The target is a PIN domain-containing protein from Cyanophyceae, possibly one domain of a longer chain: MKAIFADTFYWIALINSRDTWHLRAIEVSQELSNSPLIISDGIIDELFAYSSKRGDLMRLKVSELYKIFLKDPNIQIIFYTPEIRQKGIDLYEQRPDKGYSLVDCISMVIMKEIGISEVLTNDKHFAQEGFTILFPE

The binder is a nanobody, which starts from this sequence: QVQLVESGGALVQPGGSLRLSCAASGFTYFILFERWYRQAPGKEREWVAGMFFGGIFKSYEDSVKGRFTISRDDARNTVYLQMNSLKPEDTAVYYCNVIDDGAYWGQGTQVTVSS

This is the structural model for those sequences.
Amino acid sequence: MKAIFADTFYWIALINSRDTWHLRAIEVSQELSNSPLIISDGIIDELFAYSSKRGDLMRLKVSELYKIFLKDPNIQIIFYTPEIRQKGIDLYEQRPDKGYSLVDCISMVIMKEIGISEVLTNDKHFAQEGFTILFPE
Amino acid sequence: QVQLVESGGALVQPGGSLRLSCAASGFTYFILFERWYRQAPGKEREWVAGMFFGGIFKSYEDSVKGRFTISRDDARNTVYLQMNSLKPEDTAVYYCNVIDDGAYWGQGTQVTVSS
């Protein structure tokens, strides 16, 4: 089975029932079957940043989601190394006109290094770099 | 109003098995975090197992991994905890918890593992 990178967008769409993409994220998730999901330190940090000022319930949901990330055998966390971070910074510098965040750049580097092409996101930045986004317009 | 009622707790010998049930009422939405916690006398409540999205994602505390299984029956709106190879340290009140538009708790069911 092909692994899929799960961007911050995907997790937010699942845990926030008022997210515009909530129902679509549910549908896509049911189609994934047993595909391994890949996330990074950066995705985890973005999720906690997202929830930090959105009330006790959203903070609880992200904390519970983190427990799942640590323990679910179908989810793999890729921890940043100095080398992966530097490659992300290199991409960030090589695309000065694109507005990519460092987290996006590192995600793209991870995807290239482990040979995955699909990402659970609506972010066209990934499509611009040749990846297949699973939440197109 | 959301209500959770646990059942299935009992006195059991070491090595035995039990299945706990958590019957939910008042929910109309089914994409939830469902969890089991336990609290031994004199100790803080601790997380045991969780699932998200009807079991697409599951997680277990290390000491119960391989022995306990969380699941649910959507038709009966019931969450289960199958507990195998029970040990004396599993003795506790077990609580069901659901997170959706709020955090909801049951009142607990006692599990006692003793000779």
């Amino acid at each position: 089975m092909k692994a899929i990178f799960a961007d911050t967008f995907y997790w937010i769409a699942l845990i926030n029932s008022r997210d515009t993409w909530h129902l679509r994220a549910i549908e896509v998730s049911q189609e994934l079957s047993n595909s391994p999901l890949i996330i990074s330190d950066g995705i985890i940090d973005e999720l906690f940043a997202y929830s930090s000022k959105r009330g006790d319930l959203m903070r609880l949901k992200v904390s519970e989601l983190y427990k799942i990330f640590l323990k679910d055998p179908n989810i793999q966390i890729i921890f940043y190394t100095p080398e992966i971070r530097q490659k992300g910074i290199d991409l960030y510098e090589q695309r000065p006109d694109k507005g990519y965040s460092l987290v996006d750049c590192i995600s793209m580097v991870i995807m290239k290094e482990i040979g995955i092409s699909e990402v659970l996101t609506n972010d066209k930045h990934f499509a611009q770099e040749g990846f297949t986004i699973l939440f197109p317009e | 109003q959301v209500q959770l009622v646990e059942s299935g707790g009992a006195l059991v010998q070491p090595g035995g098995s039990l299945r706990l049930s958590c019957a939910a009422s008042g929910f109309t939405y089914f994409i939830l975090f469902e969890r089991w916690y336990r609290q031994a006398p004199g100790k803080e409540r601790e997380w045991v197992a969780g699932m998200f999205f009807g079991g697409i994602f599951k997680s277990y505390e290390d000491s119960v991994k391989g022995r306990f299984t969380i699941s649910r029956d959507d038709a009966r709106n019931t969450v289960y905890l199958q507990m195998n190879s029970l040990k004396p340290e599993d003795t506790a009140v077990y609580y069901c918890n659901v997170i959706d538009d709020g955090a909801y708790w049951g009142q607990g069911t006692q599990v006692t593992v003793s000779s």

The site is mostly helical. On the target it includes the hydrophobic Trp11, Leu14, Ile15, Ile26, Leu65 and Ile68, the charged Lys61, Glu64, Lys67 and Lys71, Leu37 and Ile75 on strands, and Asp72 in a loop. Residues are numbered sequentially along each chain, not by an antibody scheme. Every structure and binding outcome we discuss is a computer prediction, with nothing measured.

The starting design is our first running best, and each step mutates the running best and is compared with it.

Step one puts isoleucine in place of Phe57 in CDR2, and this is predicted to diminish binding sharply. The phenylalanine rests against the target's Trp11, Leu37, Ile68 and Ile75, whereas the mutant cannot be placed reliably on the target. Isoleucine is hydrophobic too, but it probably lacks the reach and flat face to span that patch.

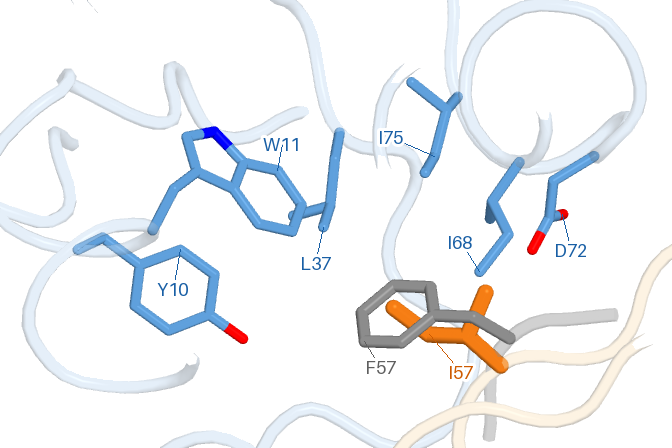
Isoleucine (new, orange) in place of Phe57 (old, gray), with target residues in blue, including Trp11, Leu37, Ile68 and Ile75. Throughout, dashed lines are the polar contacts of just the one model drawn; the text follows the consensus of the predictions, so the two can differ.

Step two, glutamate in place of Asp101 in CDR3, is expected to leave affinity about where it is. The aspartate only grazes the target's Leu57, and the glutamate grazes Leu57 and Ser17. The same charge on a slightly longer arm seems to matter little at the rim, and we keep the aspartate.

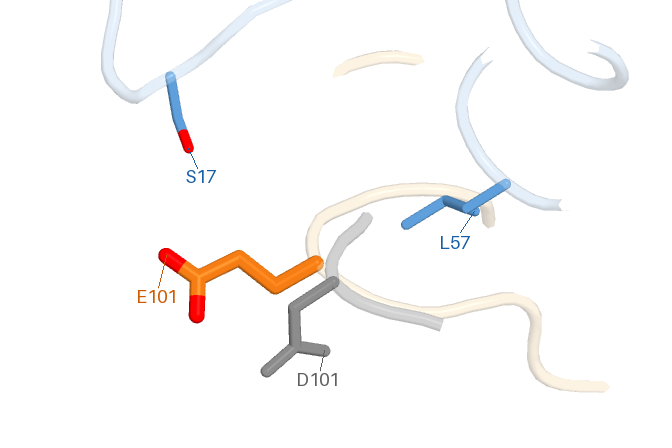
Glutamate in place of Asp101, with the target's Ser17 and Leu57.

Step three combines proline in place of Asp100 with alanine in place of Gly102, and the pair is expected to reduce affinity greatly. No trustworthy complex emerges. In the running best, the backbone of Asp100 hydrogen-bonds to the target's Lys61, while Gly102 just brushes Leu57. Both mutations restrict the backbone and could distort CDR3, but we cannot separate their effects.

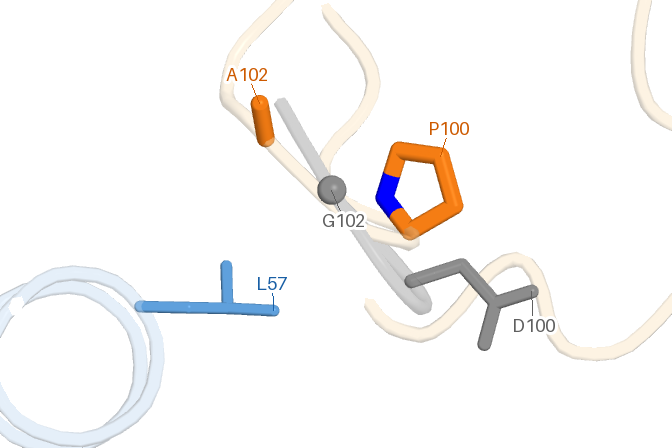
Proline in place of Asp100 and alanine in place of Gly102, with the target's Leu57.

In step four, phenylalanine in place of Tyr29 in CDR1 is predicted to diminish binding. The tyrosine lies against the target's His22 and hydrogen-bonds to it, while the phenylalanine holds no lasting contact. The two differ only by a hydroxyl, which suggests that this group helps keep the ring on the target.

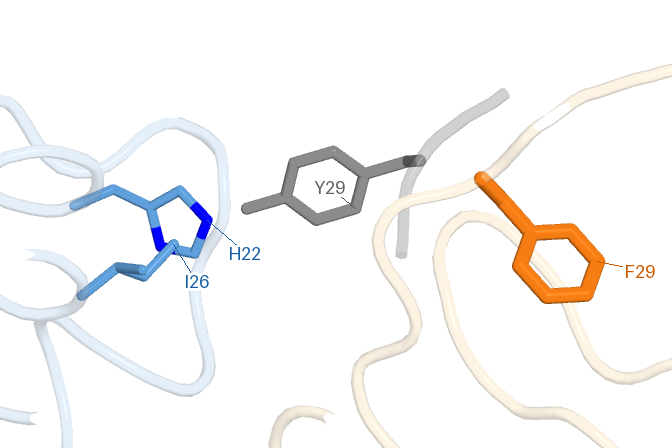
Phenylalanine in place of Tyr29, with the target's His22 and Ile26.

Step five tries tyrosine in place of Phe57, and predicted binding is essentially unchanged. The ring still meets the target's Trp11, Leu37 and Ile75, losing Ile68 but adding a hydrogen bond to Tyr10. The patch appears to accept a six-membered aromatic ring with or without a hydroxyl. Phenylalanine stays.

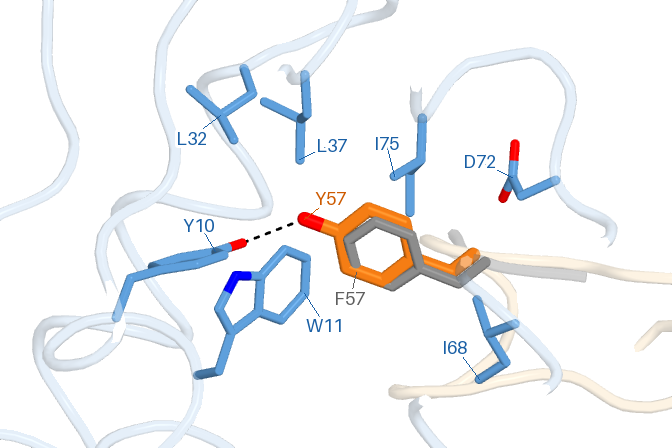
Tyrosine in place of Phe57, with target residues including Tyr10, Trp11, Leu37 and Ile75.

With methionine in place of Ile99 in CDR3, step six is expected to reduce affinity. Isoleucine sits against the target's Leu60 and Lys61, and methionine keeps both while also reaching Leu57. The contacts alone do not explain the loss, though a stiff, branched side chain may cost less to immobilize than a flexible one.

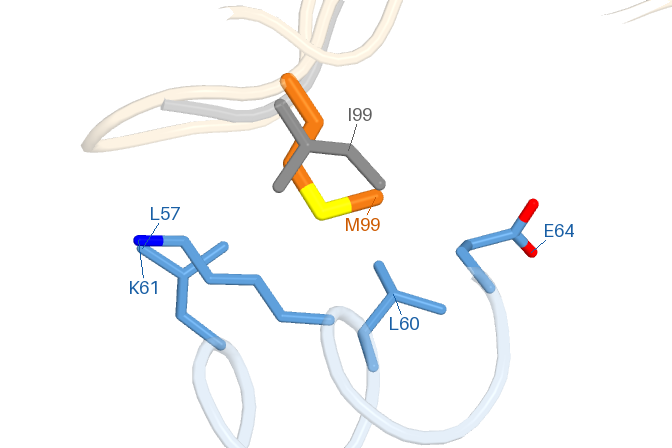
Methionine in place of Ile99, with the target's Leu57, Leu60, Lys61 and Glu64.

Step seven places asparagine in place of Ile31 in CDR1, with no appreciable change in expected affinity. The isoleucine hardly reaches the target's Ile26. The asparagine lies against His22 and hydrogen-bonds to it, and the binder's Ile99 picks up Glu64. A hydrogen bond at the edge may do little more than replace one to water, and the mutation is set aside.

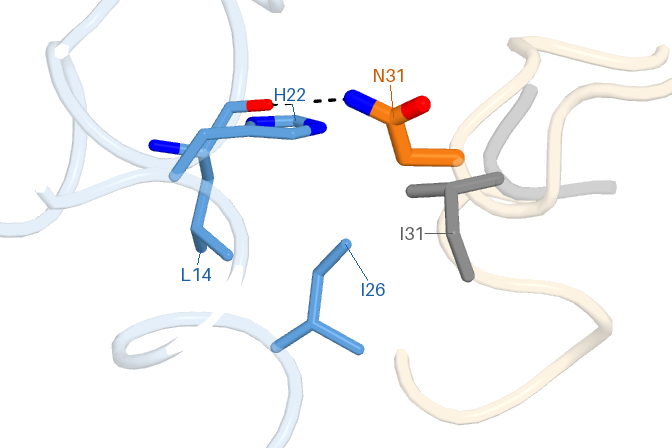
Asparagine in place of Ile31, with the target's Leu14, His22 and Ile26.

Step eight, asparagine in place of Phe33 in CDR1, is predicted to diminish binding severely. The ring nestles among the target's Ile15, Lys61, Glu64 and Leu65, and without it no dependable binding arrangement is found. Lysine and glutamate have hydrocarbon stems, so this spot is greasier than it sounds, and a small polar amide probably cannot fill it.

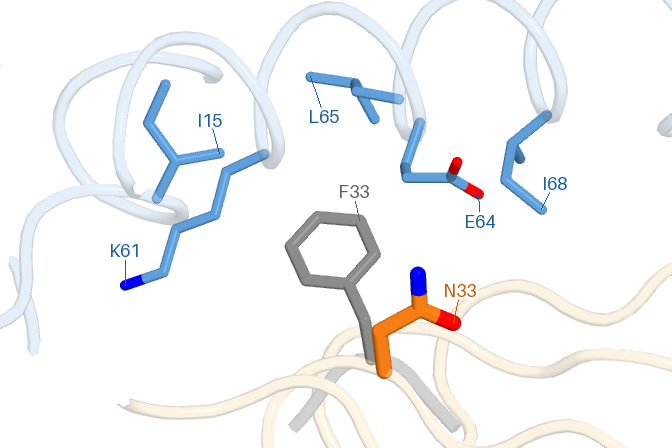
Asparagine in place of Phe33, with target residues including Ile15, Lys61, Glu64 and Leu65.

At step nine we have tyrosine in place of Lys58 in CDR2, which is expected to reduce affinity. Either residue hydrogen-bonds through its backbone to the target's Asp72, and the binder's Leu32 even gains a contact with Ile15. These contacts leave the result unexplained, although losing a positive charge near an aspartate could contribute.

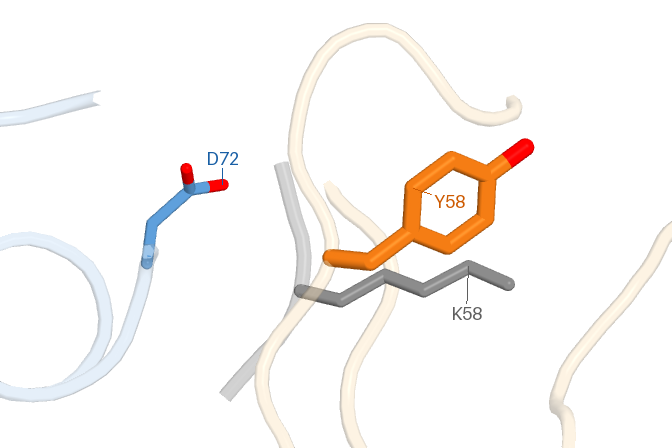
Tyrosine in place of Lys58, with the target's Asp72.

Step ten pairs arginine in place of Tyr29 with tryptophan in place of Phe57, and together they are predicted to diminish binding. The arginine gives up the target's His22 and finds no stable partner. The tryptophan keeps Leu37 but loses Trp11, Ile68 and Ile75, perhaps because its larger ring cannot settle into the patch. The binder's Leu32 gains Ile15, but either mutation could account for the net loss.

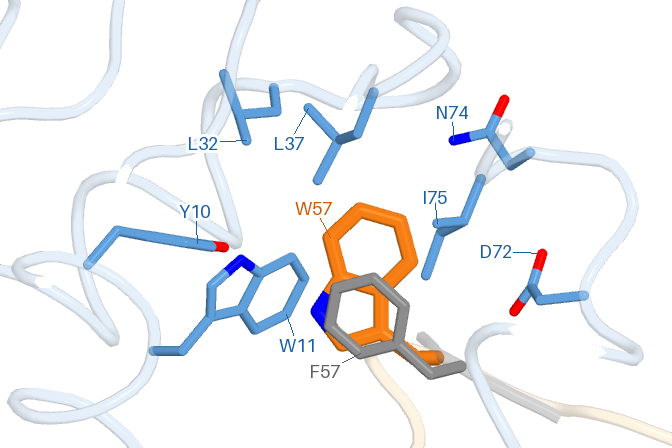
Tryptophan in place of Phe57, with target residues including Trp11, Leu37 and Ile75.

Step eleven brings glutamate in place of Phe52 in CDR2, and expected affinity holds roughly level. The ring contacts the target's Leu14, Leu65 and Ile68, and the glutamate only Ile68. Elsewhere, the binder's Phe33 loses Leu65, Lys58 loses its bond to Asp72, Ile99 trades Lys61 for Glu64, and Phe53 gains Ile15. It is surprising that a charge is tolerated here, and the shifts do not clearly explain it. We retain phenylalanine.

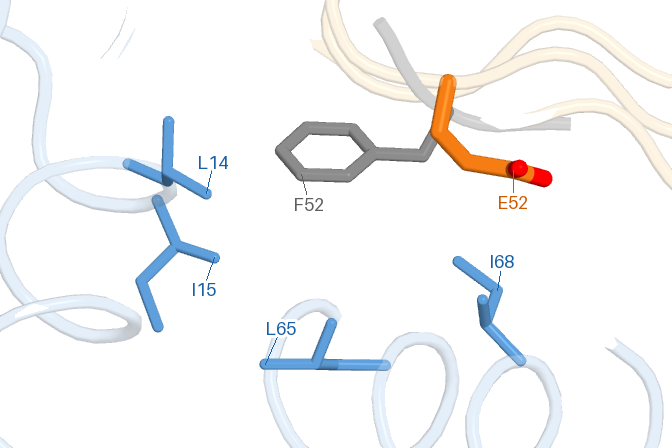
Glutamate in place of Phe52, with the target's Leu14, Ile15, Leu65 and Ile68.

In step twelve, leucine in place of Arg35 in CDR1 is predicted to boost binding. The arginine forms a salt bridge with the target's Glu64, whereas leucine simply rests against that residue. Meanwhile the binder's Tyr37 gains a hydrogen bond to Lys67, Ser59 gains one to the backbone of Asp72, and Leu32 meets Ile15. Partly burying a charge is costly, so an uncharged side chain may let the surfaces settle together more easily. This becomes the running best.

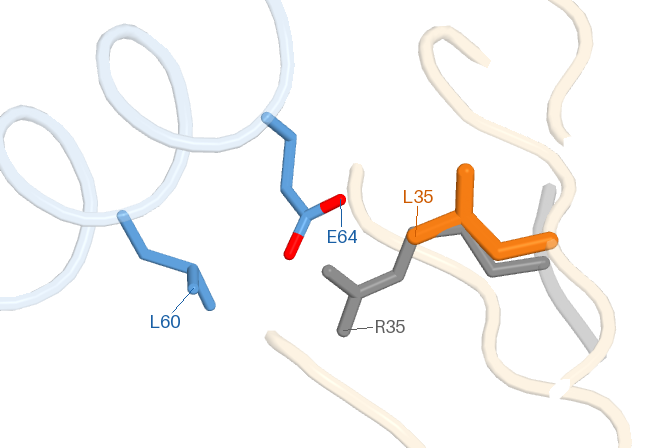
Leucine in place of Arg35, with the target's Leu60 and Glu64.

Step thirteen takes arginine in place of Asp100 along with tyrosine in place of Ala103, and is expected to reduce affinity steeply. Beforehand, Asp100 has its backbone bond to the target's Lys61 and Ala103 skims Leu57 and Leu60. Afterwards, there is no convincing complex to inspect. A positive charge near Lys61 or a bulky ring near the leucines could be responsible.

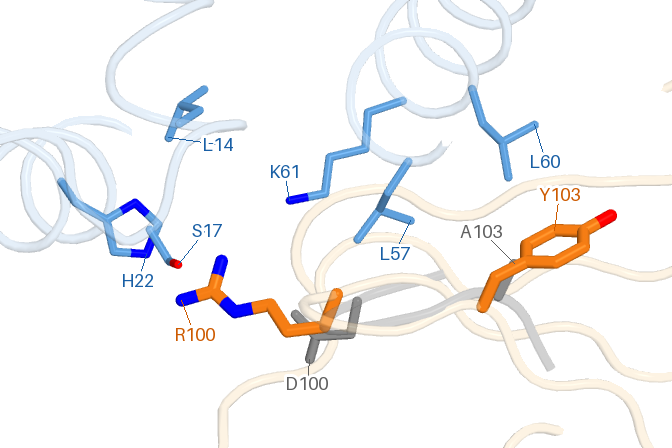
Arginine in place of Asp100 and tyrosine in place of Ala103, with target residues including Leu57, Leu60 and Lys61.

For step fourteen, arginine in place of Ser59 and arginine in place of Gly102 are together predicted to diminish binding drastically. Ser59, in CDR2, lies against the target's Lys71 and hydrogen-bonds to the backbone of Ile68 and Asp72, while Gly102 lightly touches Leu57. The mutant's position on the target is uncertain. Crowding or repulsion from the target's lysines is plausible, though we cannot single out either arginine.

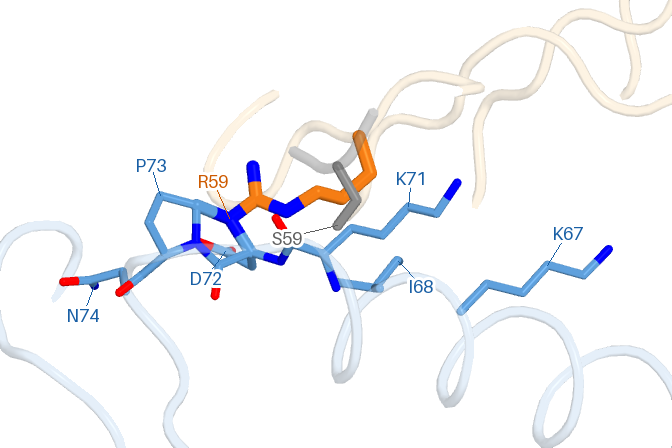
Arginine in place of Ser59, with target residues including Lys67, Ile68, Lys71 and Asp72.

Step fifteen, isoleucine in place of Phe53 in CDR2, is expected to enhance affinity. The ring contacts the target's Leu14 and Ile26, and the isoleucine here contacts only Leu14. That does not account for the gain, though a more compact hydrophobic side chain may sit more comfortably against these helices. Ile53 joins Leu35 in the running best.

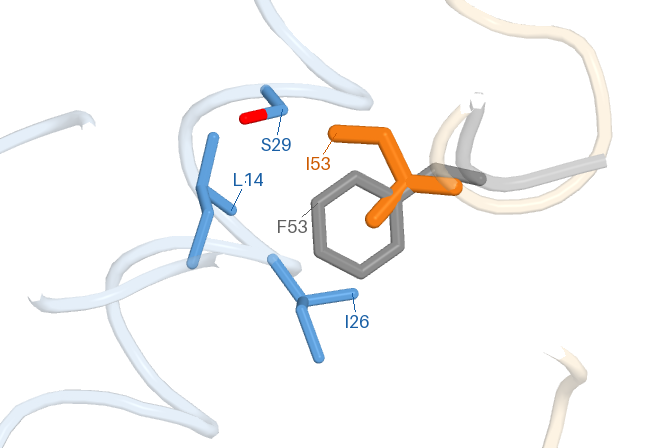
Isoleucine in place of Phe53, with the target's Leu14, Ile26 and Ser29.

Tyrosine in place of Leu35, in step sixteen, makes little difference to predicted binding. It rests on the target's Glu64 as leucine does, and adds a hydrogen bond to it. However, the binder's Tyr37 loses its bonds to Glu64 and Lys67, and Lys58 loses its bond to Asp72. Gains and losses may cancel, and the result fits the idea that this position suits uncharged residues. Leucine remains.

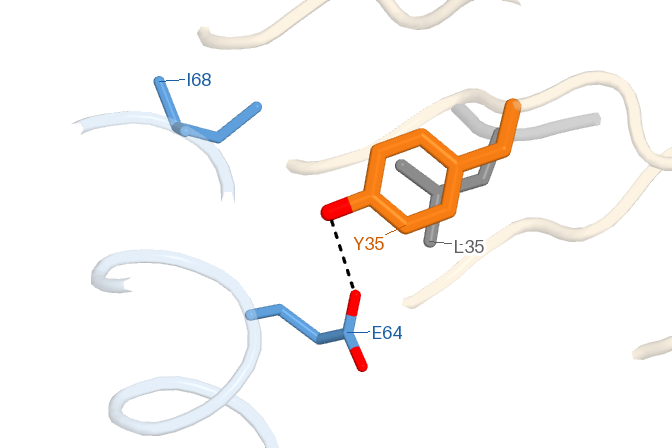
Tyrosine in place of Leu35, with the target's Glu64 and Ile68.

Step seventeen introduces arginine in place of Gly50 and methionine in place of Ser59, both in CDR2, and is predicted to diminish binding heavily. The glycine scarcely meets the target's Ile68. The arginine presses against Ile68 and Lys67 and forms a salt bridge with Glu64, but brings its charge close to that of Lys67. The methionine contacts Lys67, Ile68 and Lys71 without the serine's hydrogen bonds. Although the binder's Phe57 gains Ile68, Leu35 loses Glu64 and Tyr37 loses both its hydrogen bonds. Added bulk and repulsion probably disrupt a close fit, with each mutation's share unknown.

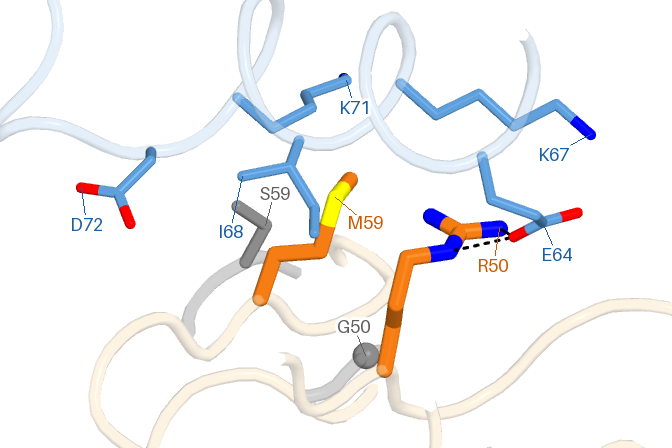
Arginine in place of Gly50 and methionine in place of Ser59, with target residues including Glu64, Lys67, Ile68 and Lys71.

Step eighteen joins valine in place of Ile56 in CDR2 with alanine in place of Ser59, and the pair is expected to enhance affinity. Valine keeps the isoleucine's contacts with the target's Ser29 and Gln30. Alanine gives up the serine's hydrogen bonds but tucks against Ile68, Lys71 and Asp72. Smaller side chains may allow a snugger fit, though neither mutation can be credited alone. Both are carried forward.

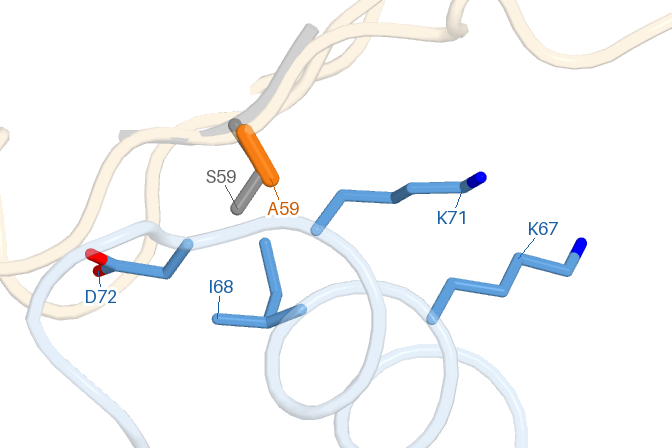
Alanine in place of Ser59, with the target's Lys67, Ile68, Lys71 and Asp72.

That gives us the best design overall, carrying Leu35, Ile53, Val56 and Ala59. Its interface is modelled with confidence, and it is predicted to bind far better than the start.

Its sequence is: QVQLVESGGALVQPGGSLRLSCAASGFTYFILFELWYRQAPGKEREWVAGMFIGGVFKAYEDSVKGRFTISRDDARNTVYLQMNSLKPEDTAVYYCNVIDDGAYWGQGTQVTVSS

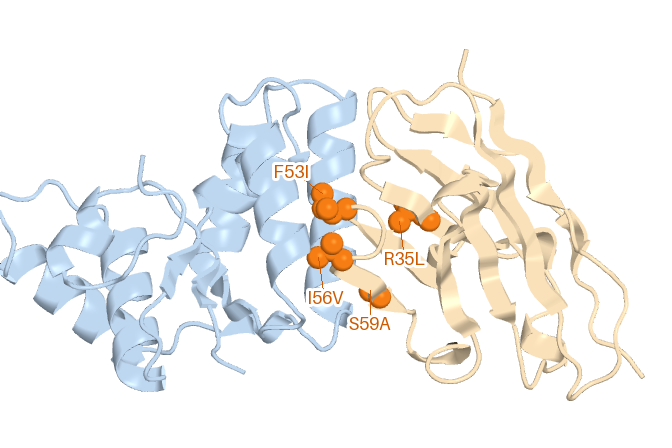
The whole final complex, with the target pale blue, the binder pale orange and the side chains that differ from the start as orange spheres.

So what does this target want? The predictions favor two aromatic anchors on the binder: phenylalanine at 33, against the target's Lys61, Glu64 and Leu65, and phenylalanine or tyrosine at 57, against Trp11, Leu37 and Ile75. The binder's Phe52 also covers hydrophobic surface, but appears more replaceable.

Around those anchors, they favor an uncharged residue at 35, isoleucine at 53 and 99, and the small pair of Val56 and Ala59. They also favor keeping Lys58 and Tyr29, although that tyrosine ends up against the target's Leu23 instead of His22. Polar support comes from the binder's Tyr37 to Glu64 and Lys67, from Asp62 to Lys71, and from the backbones of Lys58 and Asp100 to Asp72 and Lys61, respectively.

The predictions argue against removing either anchor ring and, on the evidence of paired mutations only, against bulky or positive residues at 50 and 59 and against stiffening or enlarging CDR3 at 100, 102 and 103. At this site, a close hydrophobic fit is predicted to count for more than an extra salt bridge or hydrogen bond.